The starting design is a helical minibinder of 90 residues, and the modelling finds no definite way for it to sit on its target, the glycine cleavage system H protein.

Target sequence: MEFPKNLRYSEEHEWVRVEGNKAYIGITSFAQAELGDIVFVELPEVGATIQQDEPFGSVESVKTVSELYAPVTGKVVEVNGELEDAPELVNSSPYEQAWMIVVELSDTAELDKLMDADKYEAMVKE

Starting binder sequence: SNYYTPKTMKPLAVFLYILRYRKEEGIEIDPESSANSLYRFFRRAGAEPRDAVDIMFEFLDMLIEMGELPDEVRKIIEAVKERKKEVEAQ

The two are predicted to dock like this:
């Protein structure tokens, strides 16, 4: 299982793609594999603020309901509306079509707490 | 009610699929968690709290009439009755 090298990763299996002062956020290919088929995704509204390490939403799979934990602090500026009608994109395209939210970063120093792909891969293999 | 439209019918079929999947795989079907998921679905579709509860009863009664996991669905109905008390207390 490969993890894109251009992303940062949290211990709660969220990925972050930084573009300027904005961050795209989703869950990893490992997380979706562990959860199984995703049937619902619950995400915050545009304008909400999320705080690093606190819940920002949830996913429901055929197996369980799991909370989504914010990998960074920021203001939600975009929510992926496609996941309402097509939550299975989280399984099939976790890094591309199934980005969940875009936030405007409050504190870029928070990125230093996140893992690169090699470190994340080592963690999930343990 | 108005919440049984073509746009909302897929999620209800998915809810039944989840129950069947969990039963087949031996995964616990927690009645309260199931009731909360169903309530959340109807709330997202725009139902007010009391309407959401009424629609949940209608849907769950339909599953029993169809013979779909009746023992599990009866337990979920009991959990919905607890939700009804909470909604009426507001």
């Amino acid at each position: 299982m490969e993890f894109p090298k251009n992303l940062r990763y949290s211990e709660e299996h969220e990925w972050v793609r930084v573009e300027g002062n904005k961050a795209y956020i989703g869950i990893t290919s490992f997380a979706q594999a562990e959860l199984g088929d995703i049937v619902f995704v619950e995400l915050p509204e545009v304008g909400a603020t999320i705080q690093q390490d606190e819940p920002f939403g949830s996913v429901e799979s055929v197996k369980t309901v799991s909370e989504l934990y914010a990998p960074v602090t920021g203001k939600v500026v975009e929510v992926n509306g496609e996941l309402e009608d097509a939550p299975e994109l989280v399984n099939s395209s976790p890094y591309e079509q199934a980005w969940m939210i875009v936030v405007e970063l409050s504190d870029t120093a928070e990125l230093d707490k996140l893992m690169d792909a090699d470190k994340y891969e080592a963690m999930v293999k343990e | 009610s108005n919440y049984y439209t073509p746009k909302t019918m897929k999620p209800l079929a998915v809810f039944l699929y989840i129950l069947r999947y969990r039963k087949e795989e031996g995964i616990e079907i927690d009645p309260e968690s199931s009731a909360n998921s169903l309530y959340r679905f109807f709330r997202r579709a725009g139902a007010e709290p009391r309407d959401a509860v009424d629609i949940m009863f209608e849907f769950l009664d339909m599953l029993i009439e169809m013979g779909e996991l009746p023992d599990e669905v009866r337990k979920i109905i009991e959990a919905v009755k607890e939700r009804k008390k909470e909604v009426e207390a507001q």

Every structure and binding outcome here is a computational estimate, and none has been measured. Each variant is compared with its parent, the best design up to that point. Edited residues always belong to the binder.

## R22->L

We begin in helix 1, trading a charged arginine, whose contacts are unknown, for leucine. Is predicted binding to the target lower or higher after R22->L?

Lower. The variant has no reliable placement either, so contacts cannot explain the loss. We keep the starting design as the parent.

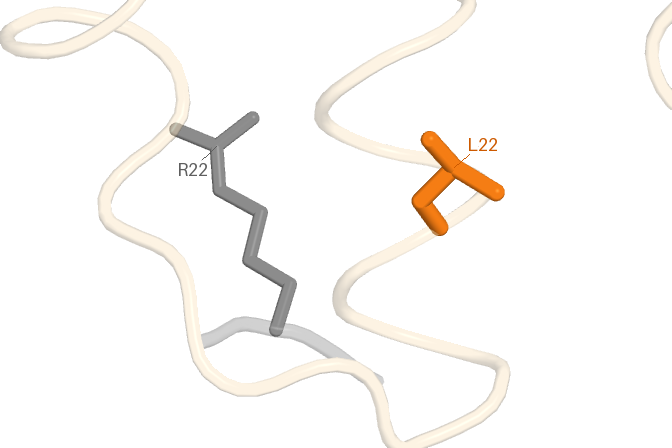
R22->L, with the old binder laid onto the new pose, the old side chain gray and the new one orange; target residues, blue in the close-ups, are too distant to be drawn here. Here and below, any dashes link polar atoms that lie close in one sampled model; the text follows the consensus of the predictions, so the two can differ.

## R40->P

Helix 2 also carries an arginine, R40, to which we cannot assign a partner. Is the R40->P variant a weaker or stronger partner for the target?

Weaker, the prediction says, and the complex remains undefined. Proline removes both a positive charge and a backbone hydrogen bond donor, and either loss could matter.

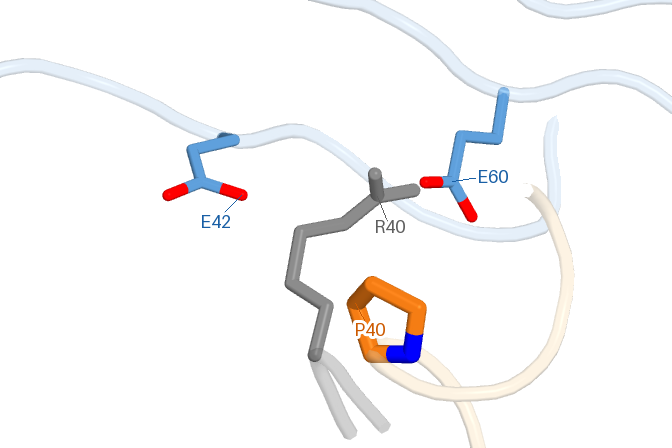
R40->P, with target residues E42 and E60.

## R40->H

Stay with that arginine and consider histidine, which is shorter and mostly uncharged. Does R40->H reduce the binder's predicted affinity?

Yes, it does, and again no clear pose emerges. Since two very different replacements both lose, we may suspect that arginine's reach or charge is useful here.

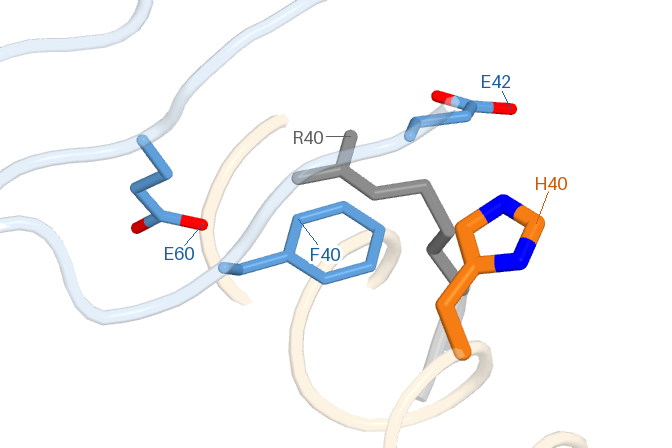
R40->H, with target residues F40, E42 and E60.

## I18->W

Back in helix 1, a compact isoleucine with no established contacts becomes a broad tryptophan. Before I18->W goes on an order sheet, should we expect it to hurt binding?

Yes, predicted binding suffers. The extra bulk may be hard to accommodate, though we have no dependable structure to check that against.

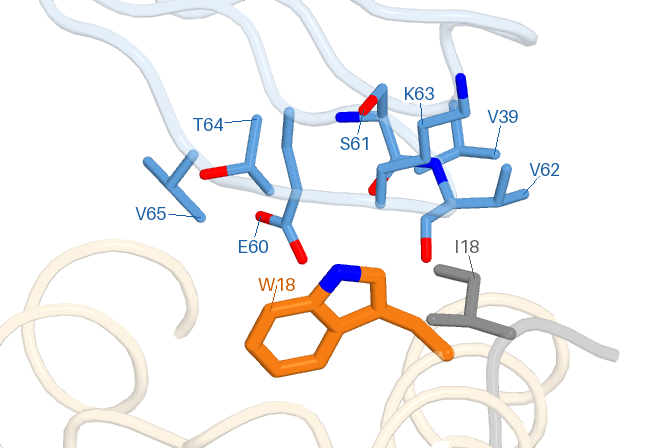
I18->W, with target V39 and the stretch from E60 to V65.

## Y21->L

One helical turn along is Y21, whose partners are equally uncertain. Leucine keeps some of its hydrophobic character without the ring or hydroxyl. Is computed binding lower or higher after Y21->L?

Lower. Perhaps the flat aromatic surface matters, but this variant does not settle on the target, so that remains a guess.

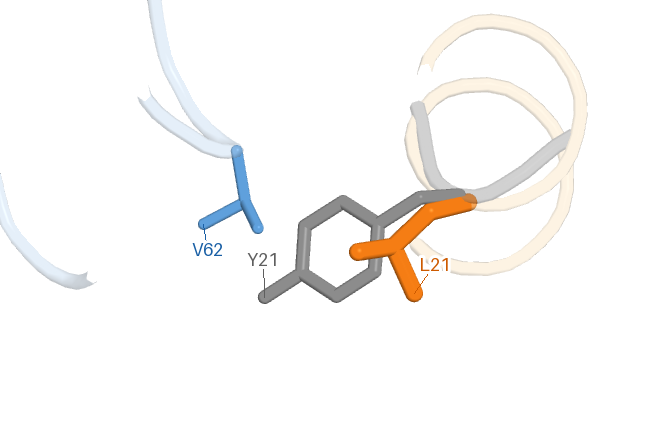
Y21->L, with the old binder laid onto the new pose and target V62 shown.

## R22->T

Return to R22 in the unplaced parent, this time with a small, polar substitute. Does R22->T make a weaker or stronger partner?

Weaker, it appears from the calculation, with no trustworthy contacts to inspect. Neither leucine nor threonine stands in for arginine, which suggests a need for its length or charge.

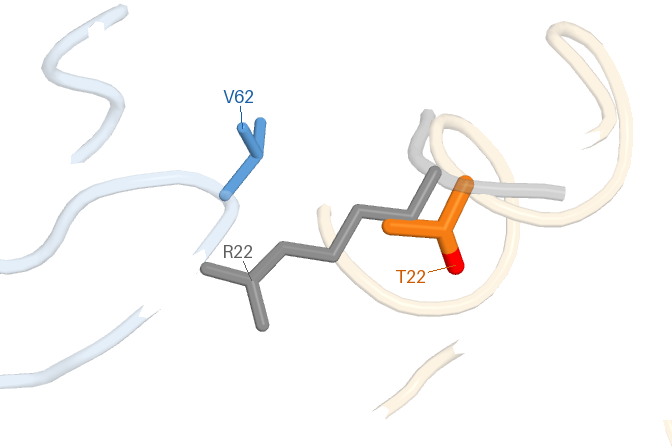
R22->T, with the old binder superimposed on the new pose and target V62 shown.

## S33->Q

S33 is a small polar residue in helix 2, also without known contacts. Glutamine is polar too, but longer. Does S33->Q reduce the expected affinity?

No, it raises it. The modelled binder now takes a definite position, with Q33 resting against V65 on a target strand. Glutamine's methylene groups plausibly reach a valine that serine cannot. We carry S33->Q forward, and now have a parent whose contacts we can read.

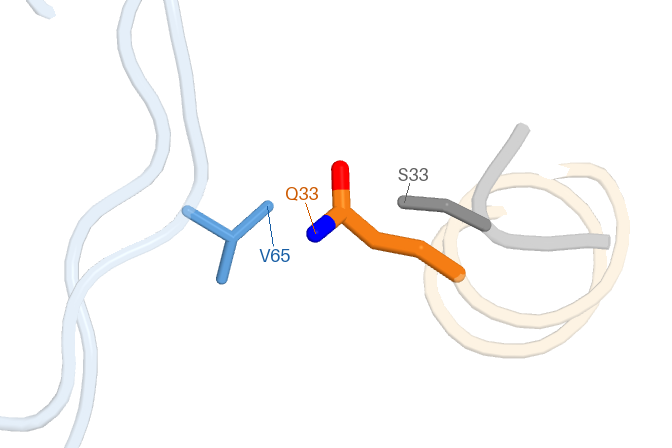
S33->Q, with target residue V65.

## R22->E

In this parent, R22 forms a salt bridge with the target's E60 and hydrogen bonds to the target backbone at S61 and V62. Would ordering R22->E cost us binding?

Yes, predicted binding suffers badly, and the defined pose is lost. Glutamate probably repels E60, and it cannot donate hydrogen bonds to backbone carbonyls. Leucine and threonine also lack arginine's charge and reach, so their results fit this reading.

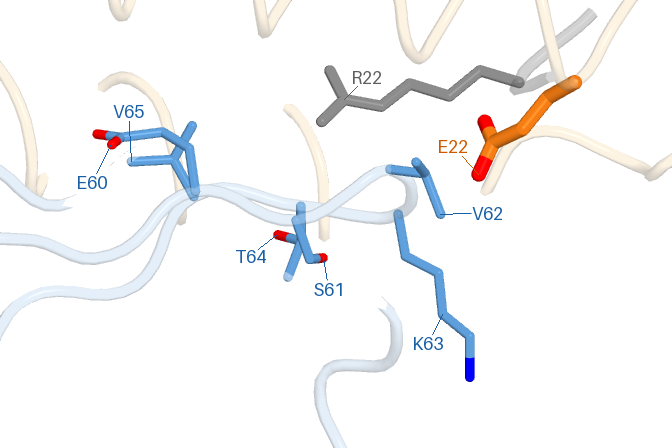
R22->E, with the target stretch from E60 to V65.

## A79->K

A79 lies in helix 4 and makes no consistent contact with the target. Is modelled binding lower or higher after A79->K?

Lower, and the binder's placement becomes uncertain. The interface contacts do not explain this. A long, charged side chain might disturb the binder's own packing.

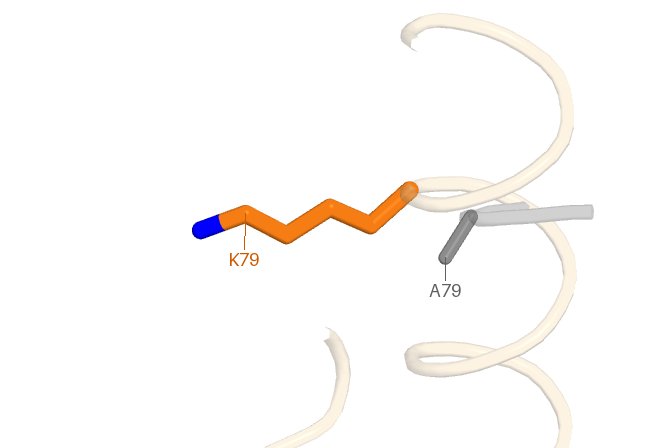
A79->K, with no target residue near enough to draw.

## S37->Q

S37, one turn from Q33 in helix 2, hydrogen bonds to the target's E60. Glutamine can donate hydrogen bonds as well. Is the S37->Q variant a weaker or stronger partner?

Weaker, by the prediction, and it no longer docks convincingly. The likely issue is distance: where serine already reaches E60, a longer side chain may overshoot or crowd it. The same substitution can have opposite effects a single turn apart.

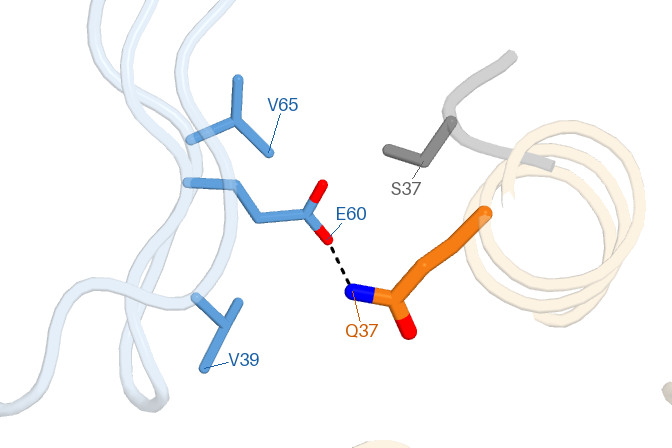
S37->Q, with target residues V39, E60 and V65.

## Y17->F

Y17, in helix 1, lies against V62 in a target loop. Phenylalanine keeps the ring and drops only the hydroxyl. Does Y17->F reduce predicted affinity?

Yes, it reduces it, and the pose becomes unreliable. We can infer that the hydroxyl contributes something, although the contact with V62 does not tell us what.

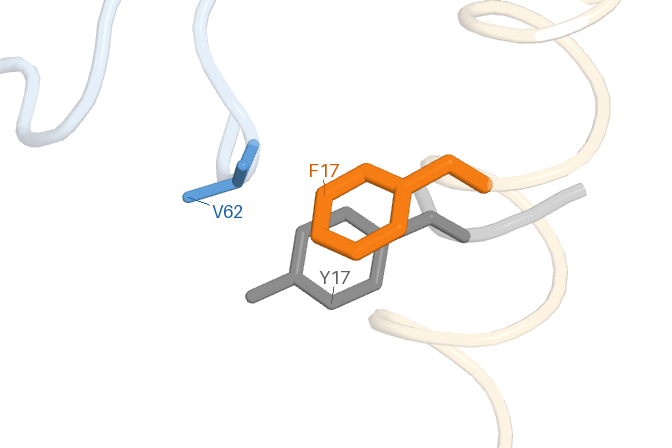
Y17->F, with target residue V62.

## I18->K

The parent's I18 meets V39, a hydrophobic residue on a target strand. Before we order I18->K, does it hurt binding?

Yes, computed binding falls sharply, leaving no settled complex. Lysine presumably fits the valine less snugly, and burying its charge there would mean giving up favorable contact with water.

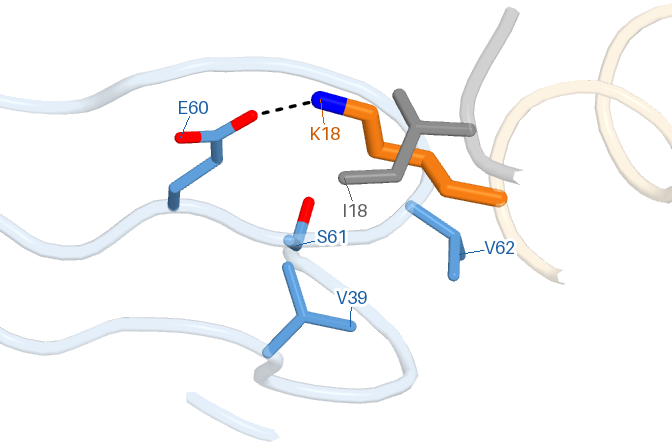
I18->K, with target residues V39, E60, S61 and V62.

## Y21->D

Like Y17, the binder's Y21 leans on the target's V62. Aspartate is short and negatively charged. Is predicted binding lower or higher after Y21->D?

Much lower, with no clear placement left. Losing the ring probably uncovers V62, and an acid may be unwelcome near the target's E60. Together with the leucine result, this points toward a broad aromatic side chain here.

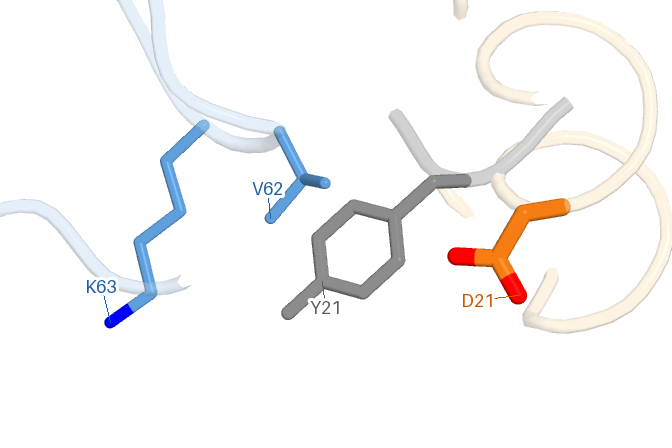
Y21->D, with target residues V62 and K63.

## I18->W with Q33 present

Now the tryptophan edit comes in a parent where I18 is seen touching the target's V39. Is this I18->W variant a weaker or stronger partner?

Far weaker, the modelling suggests, and the binder loses its defined position. Being hydrophobic is apparently not enough. Both tryptophan variants and the lysine variant are consistent with a snug, nonpolar space about the size of isoleucine.

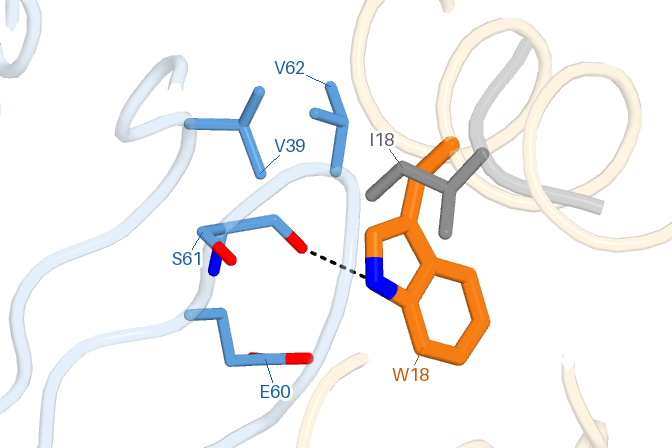
I18->W, with target residues V39, E60, S61 and V62.

## V14->T

V14, a turn before I18 in helix 1, also touches the target's V39. Threonine has nearly the same shape, with a hydroxyl in place of one methyl. Does V14->T reduce the computed affinity?

No, it raises it. T14 still sits against V39, probably because the branched shape is preserved. No new hydrogen bond to the target appears, so the contacts leave the gain unexplained; the hydroxyl may suit a partly exposed position. The parent now carries S33->Q + V14->T.

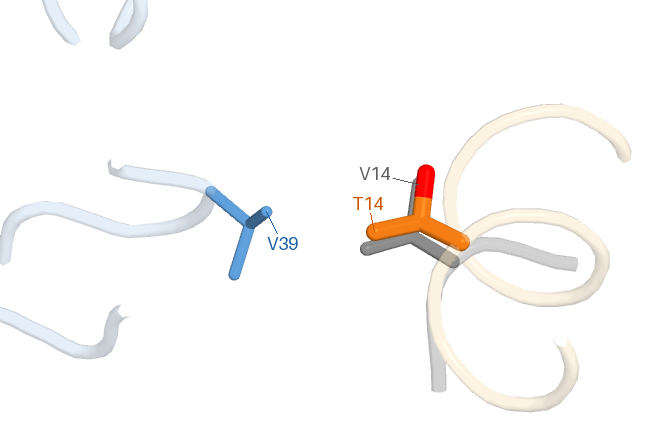
V14->T, with target residue V39.

## R22->T with Q33 and T14 present

Here R22 still pairs with the target's E60 and hydrogen bonds to the backbone of its S61 and V62. If we put R22->T on the order sheet, do we hurt binding?

Yes, predicted binding suffers greatly, and no dependable pose survives. Threonine is neutral and probably too short to reach those partners. Simply removing arginine is therefore costly in the model, even without reversing its charge.

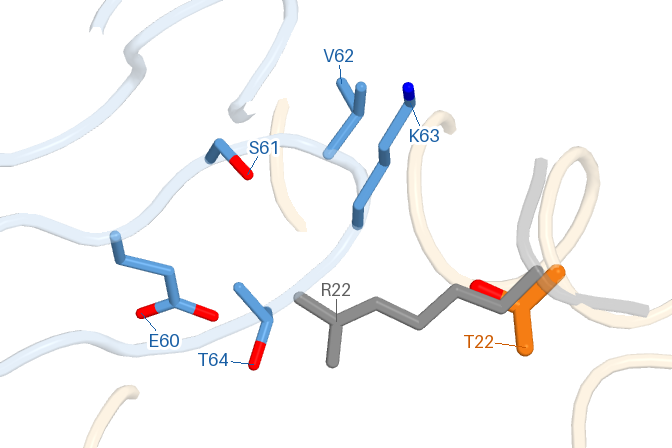
R22->T, with the variant laid onto the parent's pose and target residues E60 through T64 shown.

## S37->R

S37 retains its hydrogen bond to the target's E60. Arginine brings a positive charge on a much longer side chain. Is expected binding lower or higher after S37->R?

Far lower. One might imagine a new salt bridge, but the model cannot place this variant with any certainty. As with glutamine, size is the likely problem, and E60 already has a partner in the binder's R22.

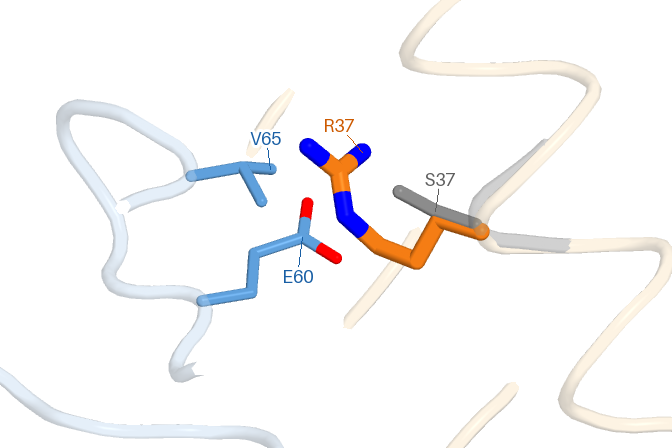
S37->R, with the variant laid onto the parent's pose and target residues E60 and V65 shown.

## I27->A

I27 sits in a binder loop and rests against K63 in a target loop. Alanine trims it to a methyl group. Is the I27->A variant a weaker or stronger partner?

Much weaker, according to the prediction, and its position on the target is unresolved. Lysine has a long hydrocarbon stem, which isoleucine can cover and alanine probably cannot. The larger residue may also steady the binder's loop.

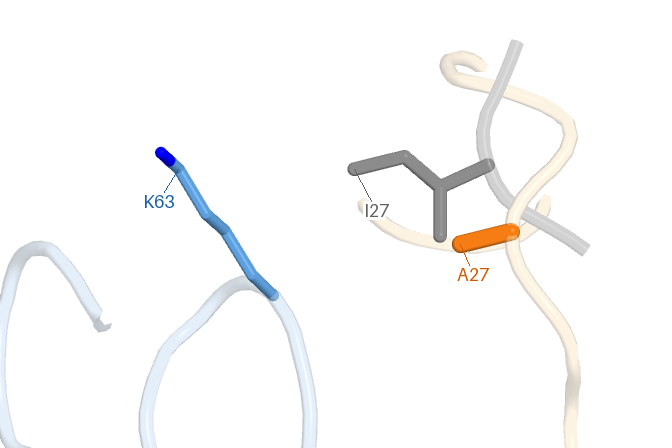
I27->A, with target residue K63.

## P11->A

P11 lies in helix 1 and has no lasting contact with the target. Does P11->A reduce the binder's predicted affinity?

No, it raises it greatly. A11 makes no lasting contact either, so the benefit seems indirect. Alanine favors a helix and restores the backbone NH that proline lacks, which may help helix 1 present its binding residues. We keep this edit.

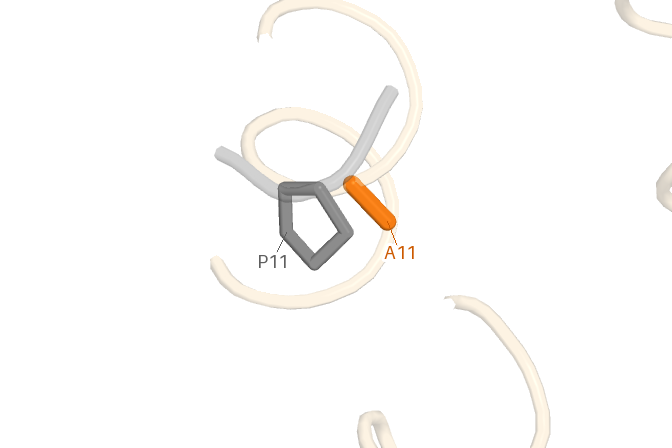
P11->A, with no target residue close enough to show.

## What the target wants

The best design overall is S33->Q + V14->T + P11->A. It is predicted to bind far better than the start, through a well-defined interface.

Final binder sequence: SNYYTPKTMKALATFLYILRYRKEEGIEIDPEQSANSLYRFFRRAGAEPRDAVDIMFEFLDMLIEMGELPDEVRKIIEAVKERKKEVEAQ

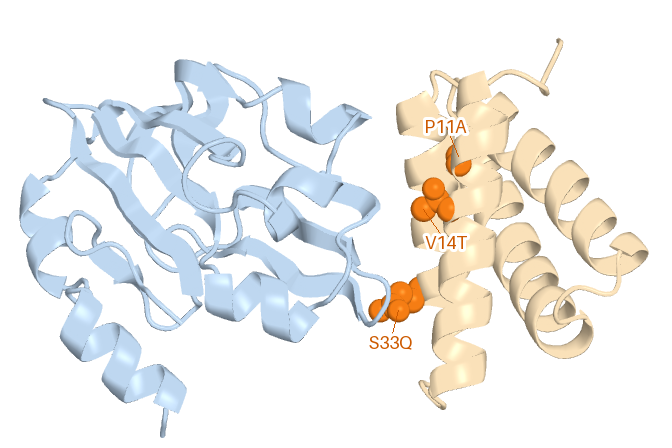
The whole final complex, with the target pale blue, the binder pale orange and the side chains that differ from the start as orange spheres.

The predictions favor a binder that covers the target's valines with closely fitted side chains. Target V39 takes the compact, branched T14 and I18, while target V65 takes Q33, preferred to the shorter serine. Target V62 takes the rings of Y17 and Y21. In the final model Y17 also hydrogen bonds to the target's D37, a possible reason to keep its hydroxyl. Beside these, target K63 is best met by a substantial hydrophobic residue such as I27.

They also favor long, positive side chains facing the target's glutamates. Target E60 is central, forming salt bridges with the binder's R22 and R40 and a hydrogen bond with its small S37. R22 additionally holds the target backbone at S61 and V62. R40 pairs with target E42, hydrogen bonds to target S58 and lies against target F40. The binder's F41 and R44 meet that same phenylalanine, and R44 adds a salt bridge to target E84 and a hydrogen bond to the backbone of target V41. No variant tests F41 or R44, so their roles rest on the modelled structure alone.

Away from the contacts, the predictions prefer alanine to proline at binder position 11 and to lysine at 79. At the interface, they argue against replacing the arginines at 22 and 40 or the tyrosines at 17 and 21, adding bulk or charge at 18, trimming 27, and lengthening 37, even when the added charge looks complementary to the target.